Side-chain changes in a minibinder against a RimI-like acetylase

The chemical problem at this site is to cover exposed hydrophobic side chains while accommodating the charged and polar groups around them. The target is a ribosomal protein S18 acetylase RimI-like enzyme from Bacteroidota, possibly a single domain of it, and the binder is a 70-residue helical miniprotein. No binder here has been made or assayed; all structures and binding effects are predictions.

Target sequence: MNIRKATPDDIIPLSVLFDAYRVFYKKKSDPEAAQNFLKERITQNDSEILVCETAEGILVGFTQLYPLFSSRRMQKLWLLNDLFVDQEYRGQGLSIQLIDRAKQLVGDTNACGMYLETEKSNFIGNALYPRAGFTHNANSNFYEWNASNY

Starting binder: SEEAERIWQRIMQILQELADFFERYDSPEAQEIYERLIGAAAKWIDGKISEETFLEELSALIEEARRLEQ

At the start, binder Leu15, Ala19 and Phe22 in helix 1 and Tyr34, Leu37 and Ile38 in helix 2 gather around target Phe123. Binder Trp8, Leu15, Trp44 and Ile45 meet target Ile124, while binder Ala42, Asp46 and Lys48 lie near target Arg131. Each trial modifies the working design, meaning the best one so far.

1. Versus the starting design, D46E is predicted to bind better. Binder Asp46, in helix 2, forms a salt bridge with target Arg131, and glutamate keeps it. The extra methylene may let the carboxylate meet the arginine more comfortably, although the pairing itself is unchanged. D46E enters the working design.

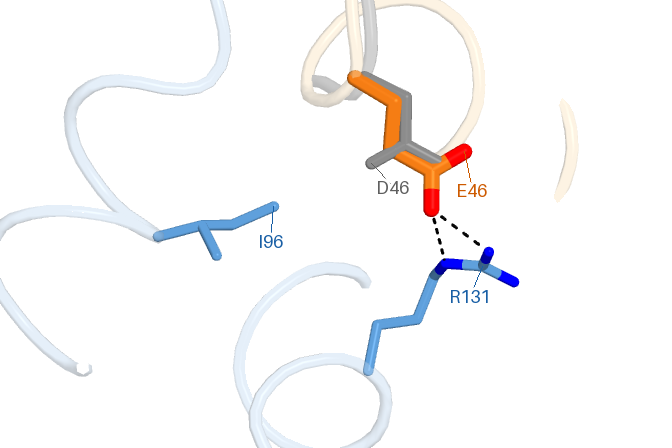
D46E beside target Ile96 and Arg131, with the old side chain gray, the new one orange and target residues blue. The close-ups each come from a single predicted structure, whose polar contacts are dashed; the text goes by what most predictions agree on, which may be fewer bonds.

2. Variant A19S behaves in the model as a binder about equivalent to the working design. This helix 1 position rests against target Phe123 as either alanine or serine, which suggests room for a small hydroxyl but little gain from it. The working design keeps Ala19.

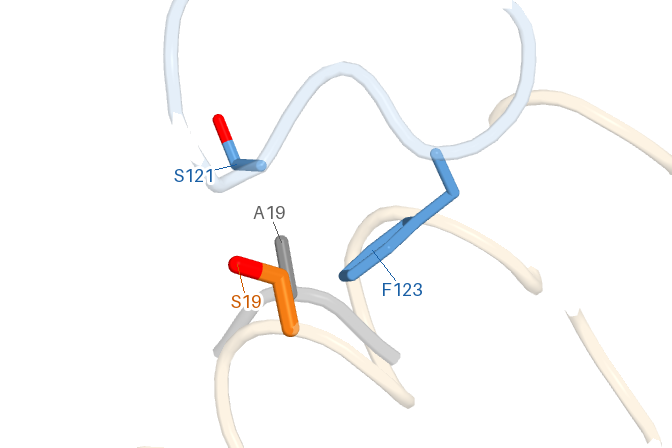
A19S with target Ser121 and Phe123.

3. E5L, A19H and I45Y against this target: strongly unfavorable, by prediction. Beforehand, binder Glu5 grazes target Gln87 and Ala19 meets target Phe123. Binder Ile45 nestles among target Ile96, Ile124, Ala127 and Leu128, with a backbone hydrogen bond to target Gly93. The variant cannot be placed reliably. Rings at 19 and 45 may crowd the interface, but their effects are not separable. Nothing is kept.

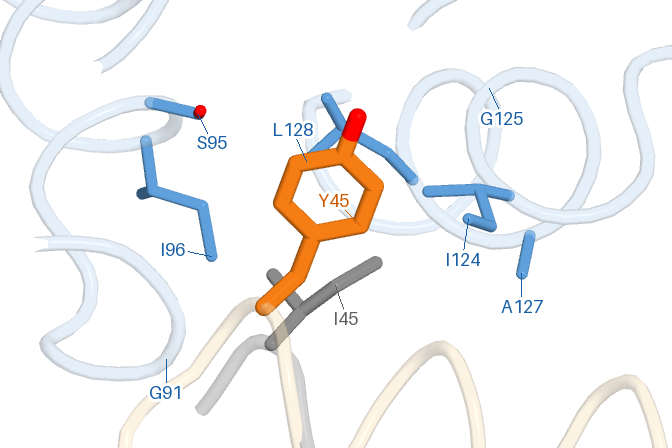
I45Y with target Ile96, Ile124, Ala127 and Leu128.

4. In the calculation, the combination of A4L, Y34W and E46N appears to compromise binding severely. In the working design, Ala4 of helix 1 skims target Gln87, Tyr34 lies against target Phe123, and Glu46 pairs with target Arg131. Asparagine removes that charge and tryptophan needs more room, but without a dependable bound structure these remain possible causes. The set is dropped.

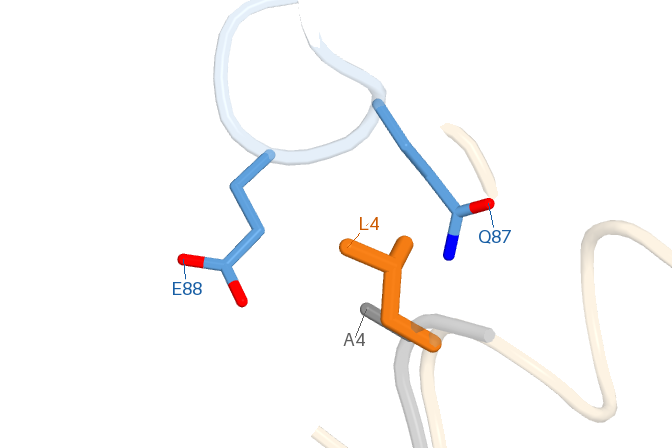
A4L with target Gln87 and Glu88.

5. The binder with A4P, L37F and I45F is a far weaker predicted hit than the working design. No trustworthy arrangement emerges. Proline may disturb the start of helix 1, while the phenylalanines may overfill the spaces that binder Leu37 occupies beside target Phe123 and binder Ile45 occupies beside target Ile124 and Leu128. The working design stands.

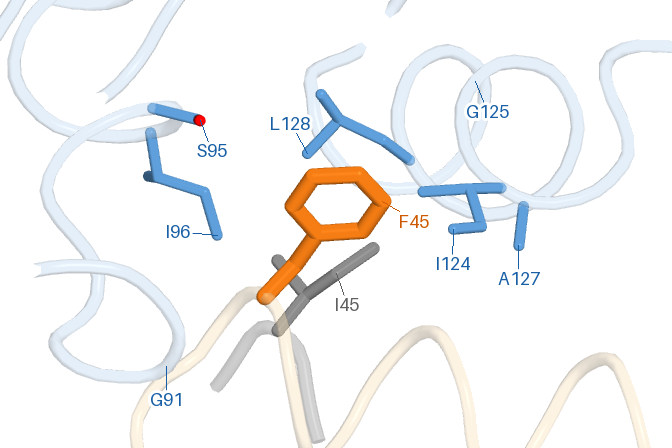
I45F with target Ile96, Ile124, Ala127 and Leu128.

6. With A19L in place, the binder is predicted to underperform the working design by a wide margin. Leucine still touches target Phe123 and also reaches target Ser121, but binder Trp8 loses contact with target Arg90. Since serine is tolerated here, size is the likely problem: leucine may wedge helix 1 out of its preferred position. A19L is discarded.

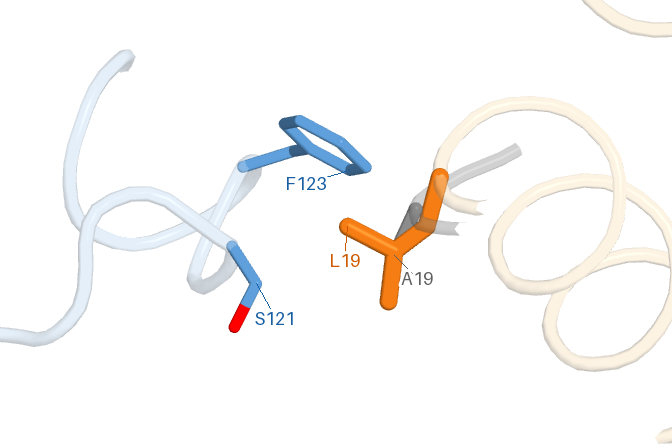
A19L with target Ser121 and Phe123.

7. Versus the working design, the variant with A42L, W44H and I45T is predicted to bind worse. All three sit in helix 2, and the binder docks differently. Position 42 moves from target Arg131 to Lys120, and Thr45 meets target His136 in place of the hydrophobic patch and Gly93. Binder Trp44 lies across target Arg90, Gly91 and Ile124 beforehand, whereas His44 finds no lasting partner. Reduced hydrophobic surface at 44 and 45 may release the helix. None is retained.

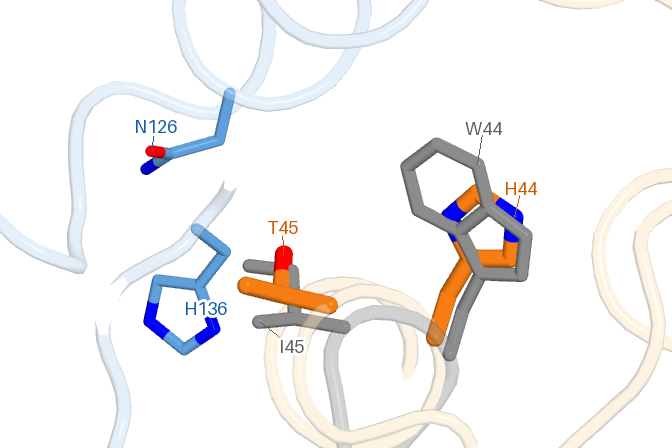
I45T and W44H with target Asn126 and His136, the earlier binder superimposed on the variant's pose.

8. The variant carrying W8E, Y34S and I45W behaves in the model as a badly compromised binder, with an uncertain placement. In the working design, Trp8 spans target Phe24, Gln87, Arg90 and Ile124, a broad surface that glutamate is unlikely to cover. Serine also removes a binder ring beside target Phe123, and tryptophan adds considerable bulk at 45. Any of these could contribute, and all are dropped.

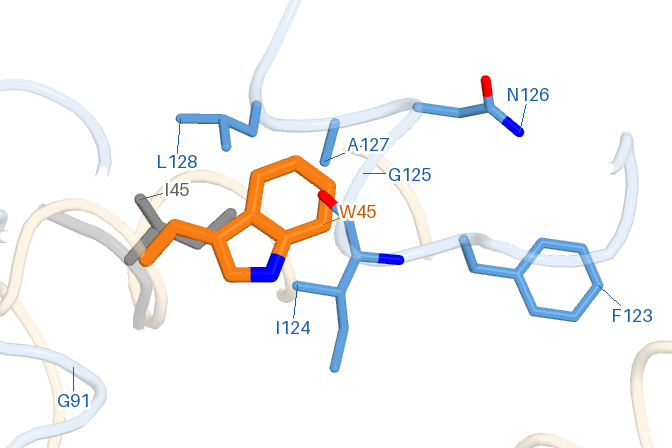
I45W with target Ile124, Ala127 and Leu128, the variant superimposed on the earlier pose.

9. M12I, F22T and E46D against this target: strongly unfavorable in the prediction. Beforehand, binder Met12 in helix 1 touches target Phe24, and binder Phe22 touches target Phe123. The new contacts cannot be assigned with confidence. Aspartate at 46 pairs with target Arg131 in the starting design, so suspicion falls more on the two β-branched replacements, which shorten the reach toward the target's rings. The working design is unchanged.

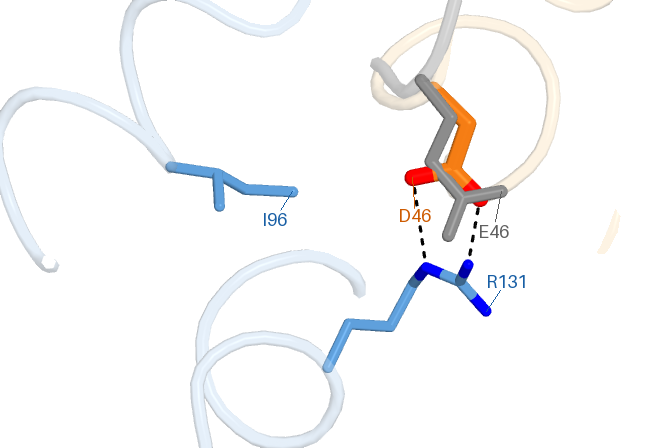
E46D with target Ile96 and Arg131.

10. In the calculation, the combination of I11V, A19S and I45V appears to boost binding. Binder position 11, in helix 1, has no persistent target partner before or after, and Ser19 stays against target Phe123. Binder Val45 keeps target Leu128 and the backbone bond to Gly93 but gives up Ile96, Ile124 and Ala127, while binder Glu46 picks up target Ile96. A smaller residue at 45 may let helix 2 settle better, though that mutation is not isolated. All three join the working design.

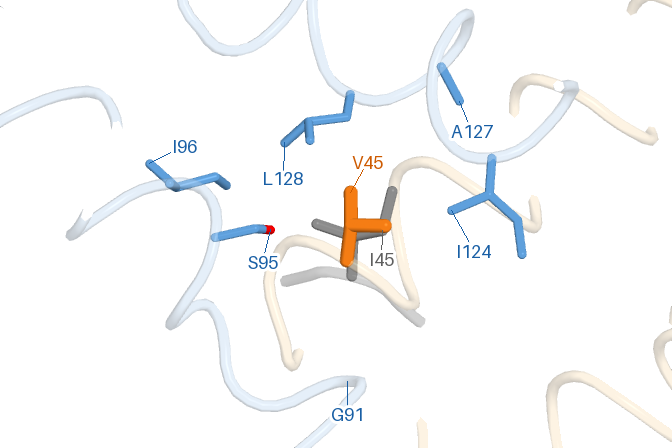
I45V with target Ile96, Ile124, Ala127 and Leu128.

11. The binder with V45A is a weaker predicted hit than the working design. The backbone bond to target Gly93 survives, but contact with target Leu128 disappears. Binder Ala41 and Ala42 now meet target Ile124 and Ala127 respectively, while binder Ile38 leaves target Phe123. Alanine seems too small to fill the space, and the new contacts apparently do not compensate. Val45 stays.

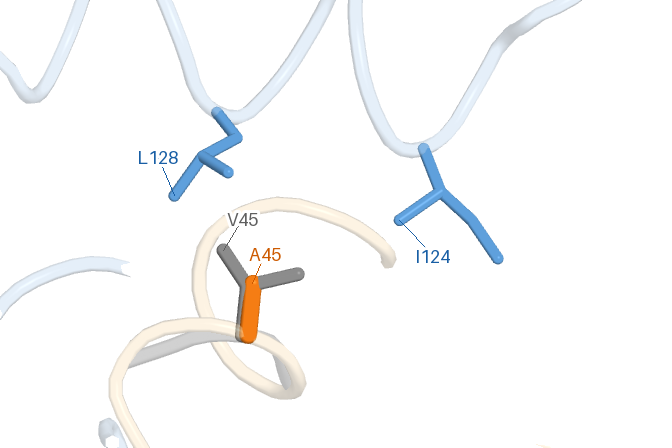
V45A with target Ile124 and Leu128.

12. With L15I, F22Y and V45I in place, the binder is expected to fall far short of the working design. It has no well-defined bound position. Isoleucine at 45 is accommodated in earlier designs, which points tentatively to helix 1. There, branching nearer the backbone could spoil the fit of binder position 15 against target Phe123 and Ile124, and Tyr22 adds a hydroxyl to a ring that meets Phe123. The set is rejected.

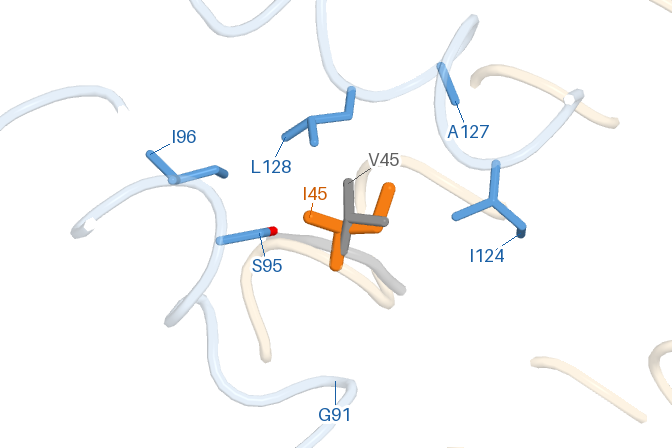
V45I with target Ile96, Ile124, Ala127 and Leu128.

13. Versus the working design, I38M is predicted to bind about equally well. The flexible methionine in helix 2 keeps target Phe123 and Ala127 and extends to Asn126, while binder Trp8 loses target Gln87. The gain and loss may offset each other. The working design keeps Ile38.

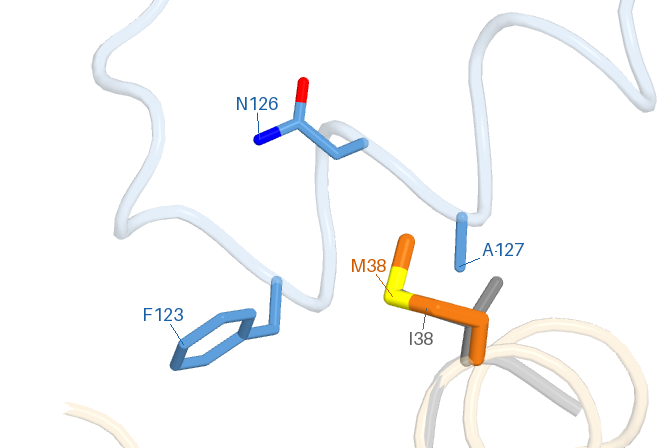
I38M with target Phe123, Asn126 and Ala127.

14. The variant carrying A4G, L15F and A41Q behaves in the model as a severely compromised binder, and no credible complex emerges. Beforehand, binder Ala4 brushes target Gln87 and Glu88, Leu15 covers target Phe123 and Ile124, and Ala41 in helix 2 lightly meets that same pair and Ala127. Larger residues at 15 and 41 could crowd the center of the interface, and glycine could loosen helix 1. Nothing carries forward.

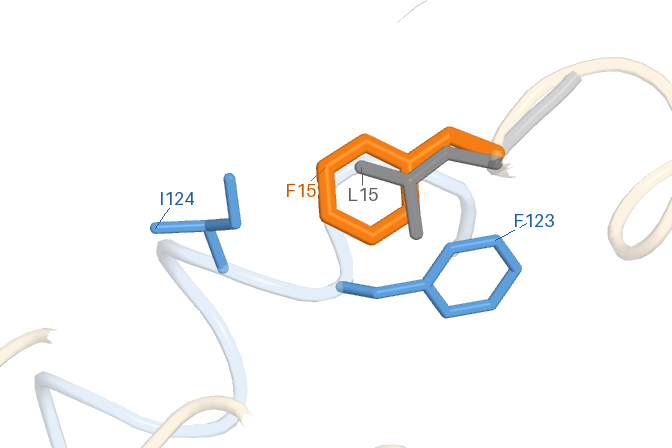
L15F with target Phe123 and Ile124, the variant superimposed on the earlier pose.

15. A4M, I38M and E46D against this target: favorable, by prediction. Binder Met4 lies against target Gln87 and Glu88, which alanine only brushes, and Met38 again adds target Asn126. Binder Asp46 keeps the salt bridge to target Arg131 but not the contact with Ile96. Binder Trp8 loses target Phe24, and Val45 loses its backbone bond to target Gly93. With I38M neutral alone and glutamate preferred at 46 earlier, Met4 is a plausible contributor, but it is never tried alone. All three enter the working design.

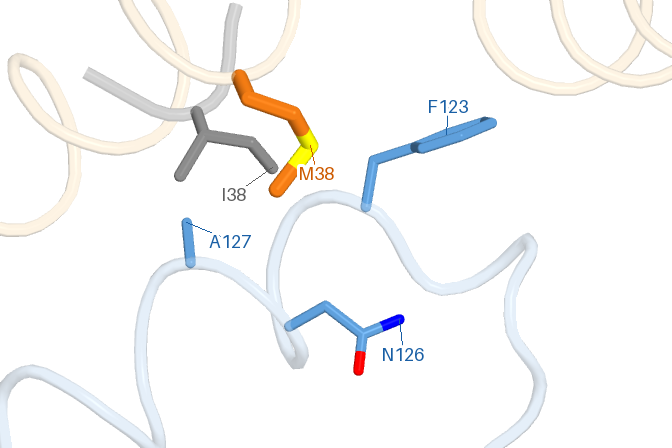
I38M with target Phe123, Asn126 and Ala127.

16. In the calculation, D46R appears to compromise binding severely. The salt bridge to target Arg131 is gone, binder Arg46 finds no stable partner, and the binder sits differently on the target. Replacing an attraction with repulsion between two arginines is the likely cause. Asp46 stays.

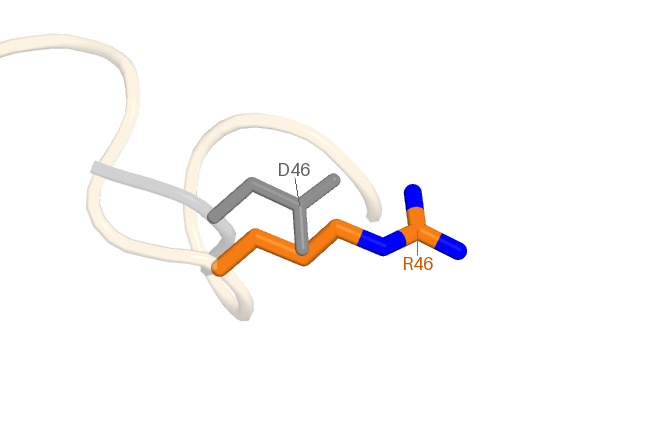
D46R, with the earlier binder superimposed on the variant's pose and no target residue near enough to draw.

17. The binder with L15M, S19N and V45A is a much weaker predicted hit than the working design. Binder Met15 keeps target Phe123 and Ile124, while Asn19 reaches target Ser121 as well as Phe123, as leucine does in trial 6. Binder Ala45 loses target Leu128 but regains the Gly93 backbone bond. Binder Gly47 adds a backbone bond to target Gly91, and Ala41 meets target Ile124, yet binder Trp8 leaves target Gln87 and Asp46 sits less snugly on target Arg131. Excess bulk at 19 and too little at 45 would fit the single mutations. The set is dropped.

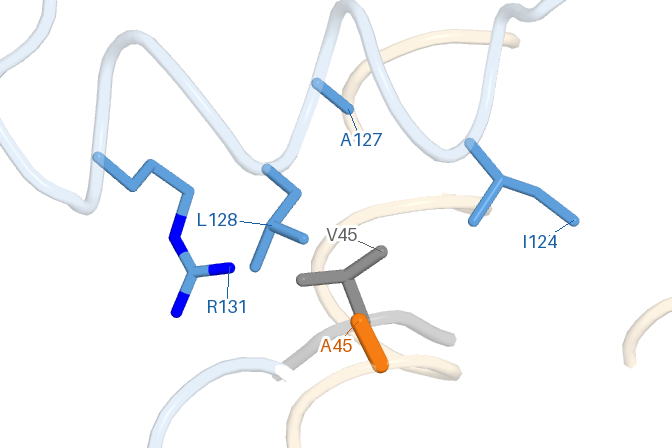
V45A with target Ile124, Ala127, Leu128 and Arg131.

18. With M4Y in place, the binder is predicted to underperform the working design greatly. Tyrosine keeps target Glu88 but loses Gln87. A rigid ring may follow this loop less well than methionine does, although so modest a contact change does not fully explain so large a drop. Met4 stays.

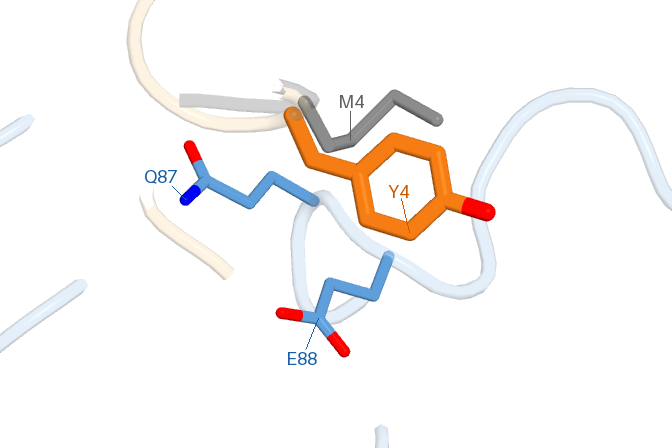
M4Y with target Gln87 and Glu88.

The best design overall is that of trial 15. It differs from the start by A4M, I11V, A19S, I38M and I45V, with position 46 back at aspartate. It is predicted to bind far better than the starting design, and its interface is modelled with confidence.

Final binder: SEEMERIWQRVMQILQELSDFFERYDSPEAQEIYERLMGAAAKWVDGKISEETFLEELSALIEEARRLEQ

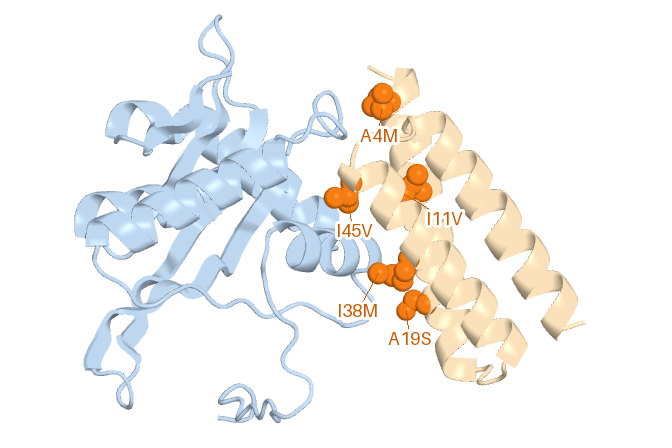
The final complex, with the target pale blue, the binder pale orange and side chains that differ from the start as orange spheres.

The predictions favor a largely hydrophobic cradle for target Phe123 and Ile124. Binder Leu15, Phe22, Tyr34, Leu37 and either methionine or isoleucine at 38 surround the phenylalanine. Binder Trp8, Leu15, Trp44 and Phe54 cover the isoleucine, with both tryptophans also reaching target Arg90, and binder Met12 covers target Phe24. Replacements at 8, 12, 15, 22, 34, 37 and 44 occur only in unfavorable combinations, so keeping these residues is prudent, though their individual importance is unresolved.

Around that center, the predictions favor alanine or serine at binder position 19 and a medium aliphatic residue at 45, valine in the best design, against target Leu128. They also favor aspartate or glutamate at 46 opposite target Arg131, and methionine over tyrosine at 4 beside target Gln87 and Glu88. Single mutations argue against leucine at 19, alanine at 45 and a positive charge at 46; combined mutations suggest, less firmly, avoiding aromatic rings at 45. Matching side-chain size and charge appears to matter more for predicted binding here than adding backbone hydrogen bonds.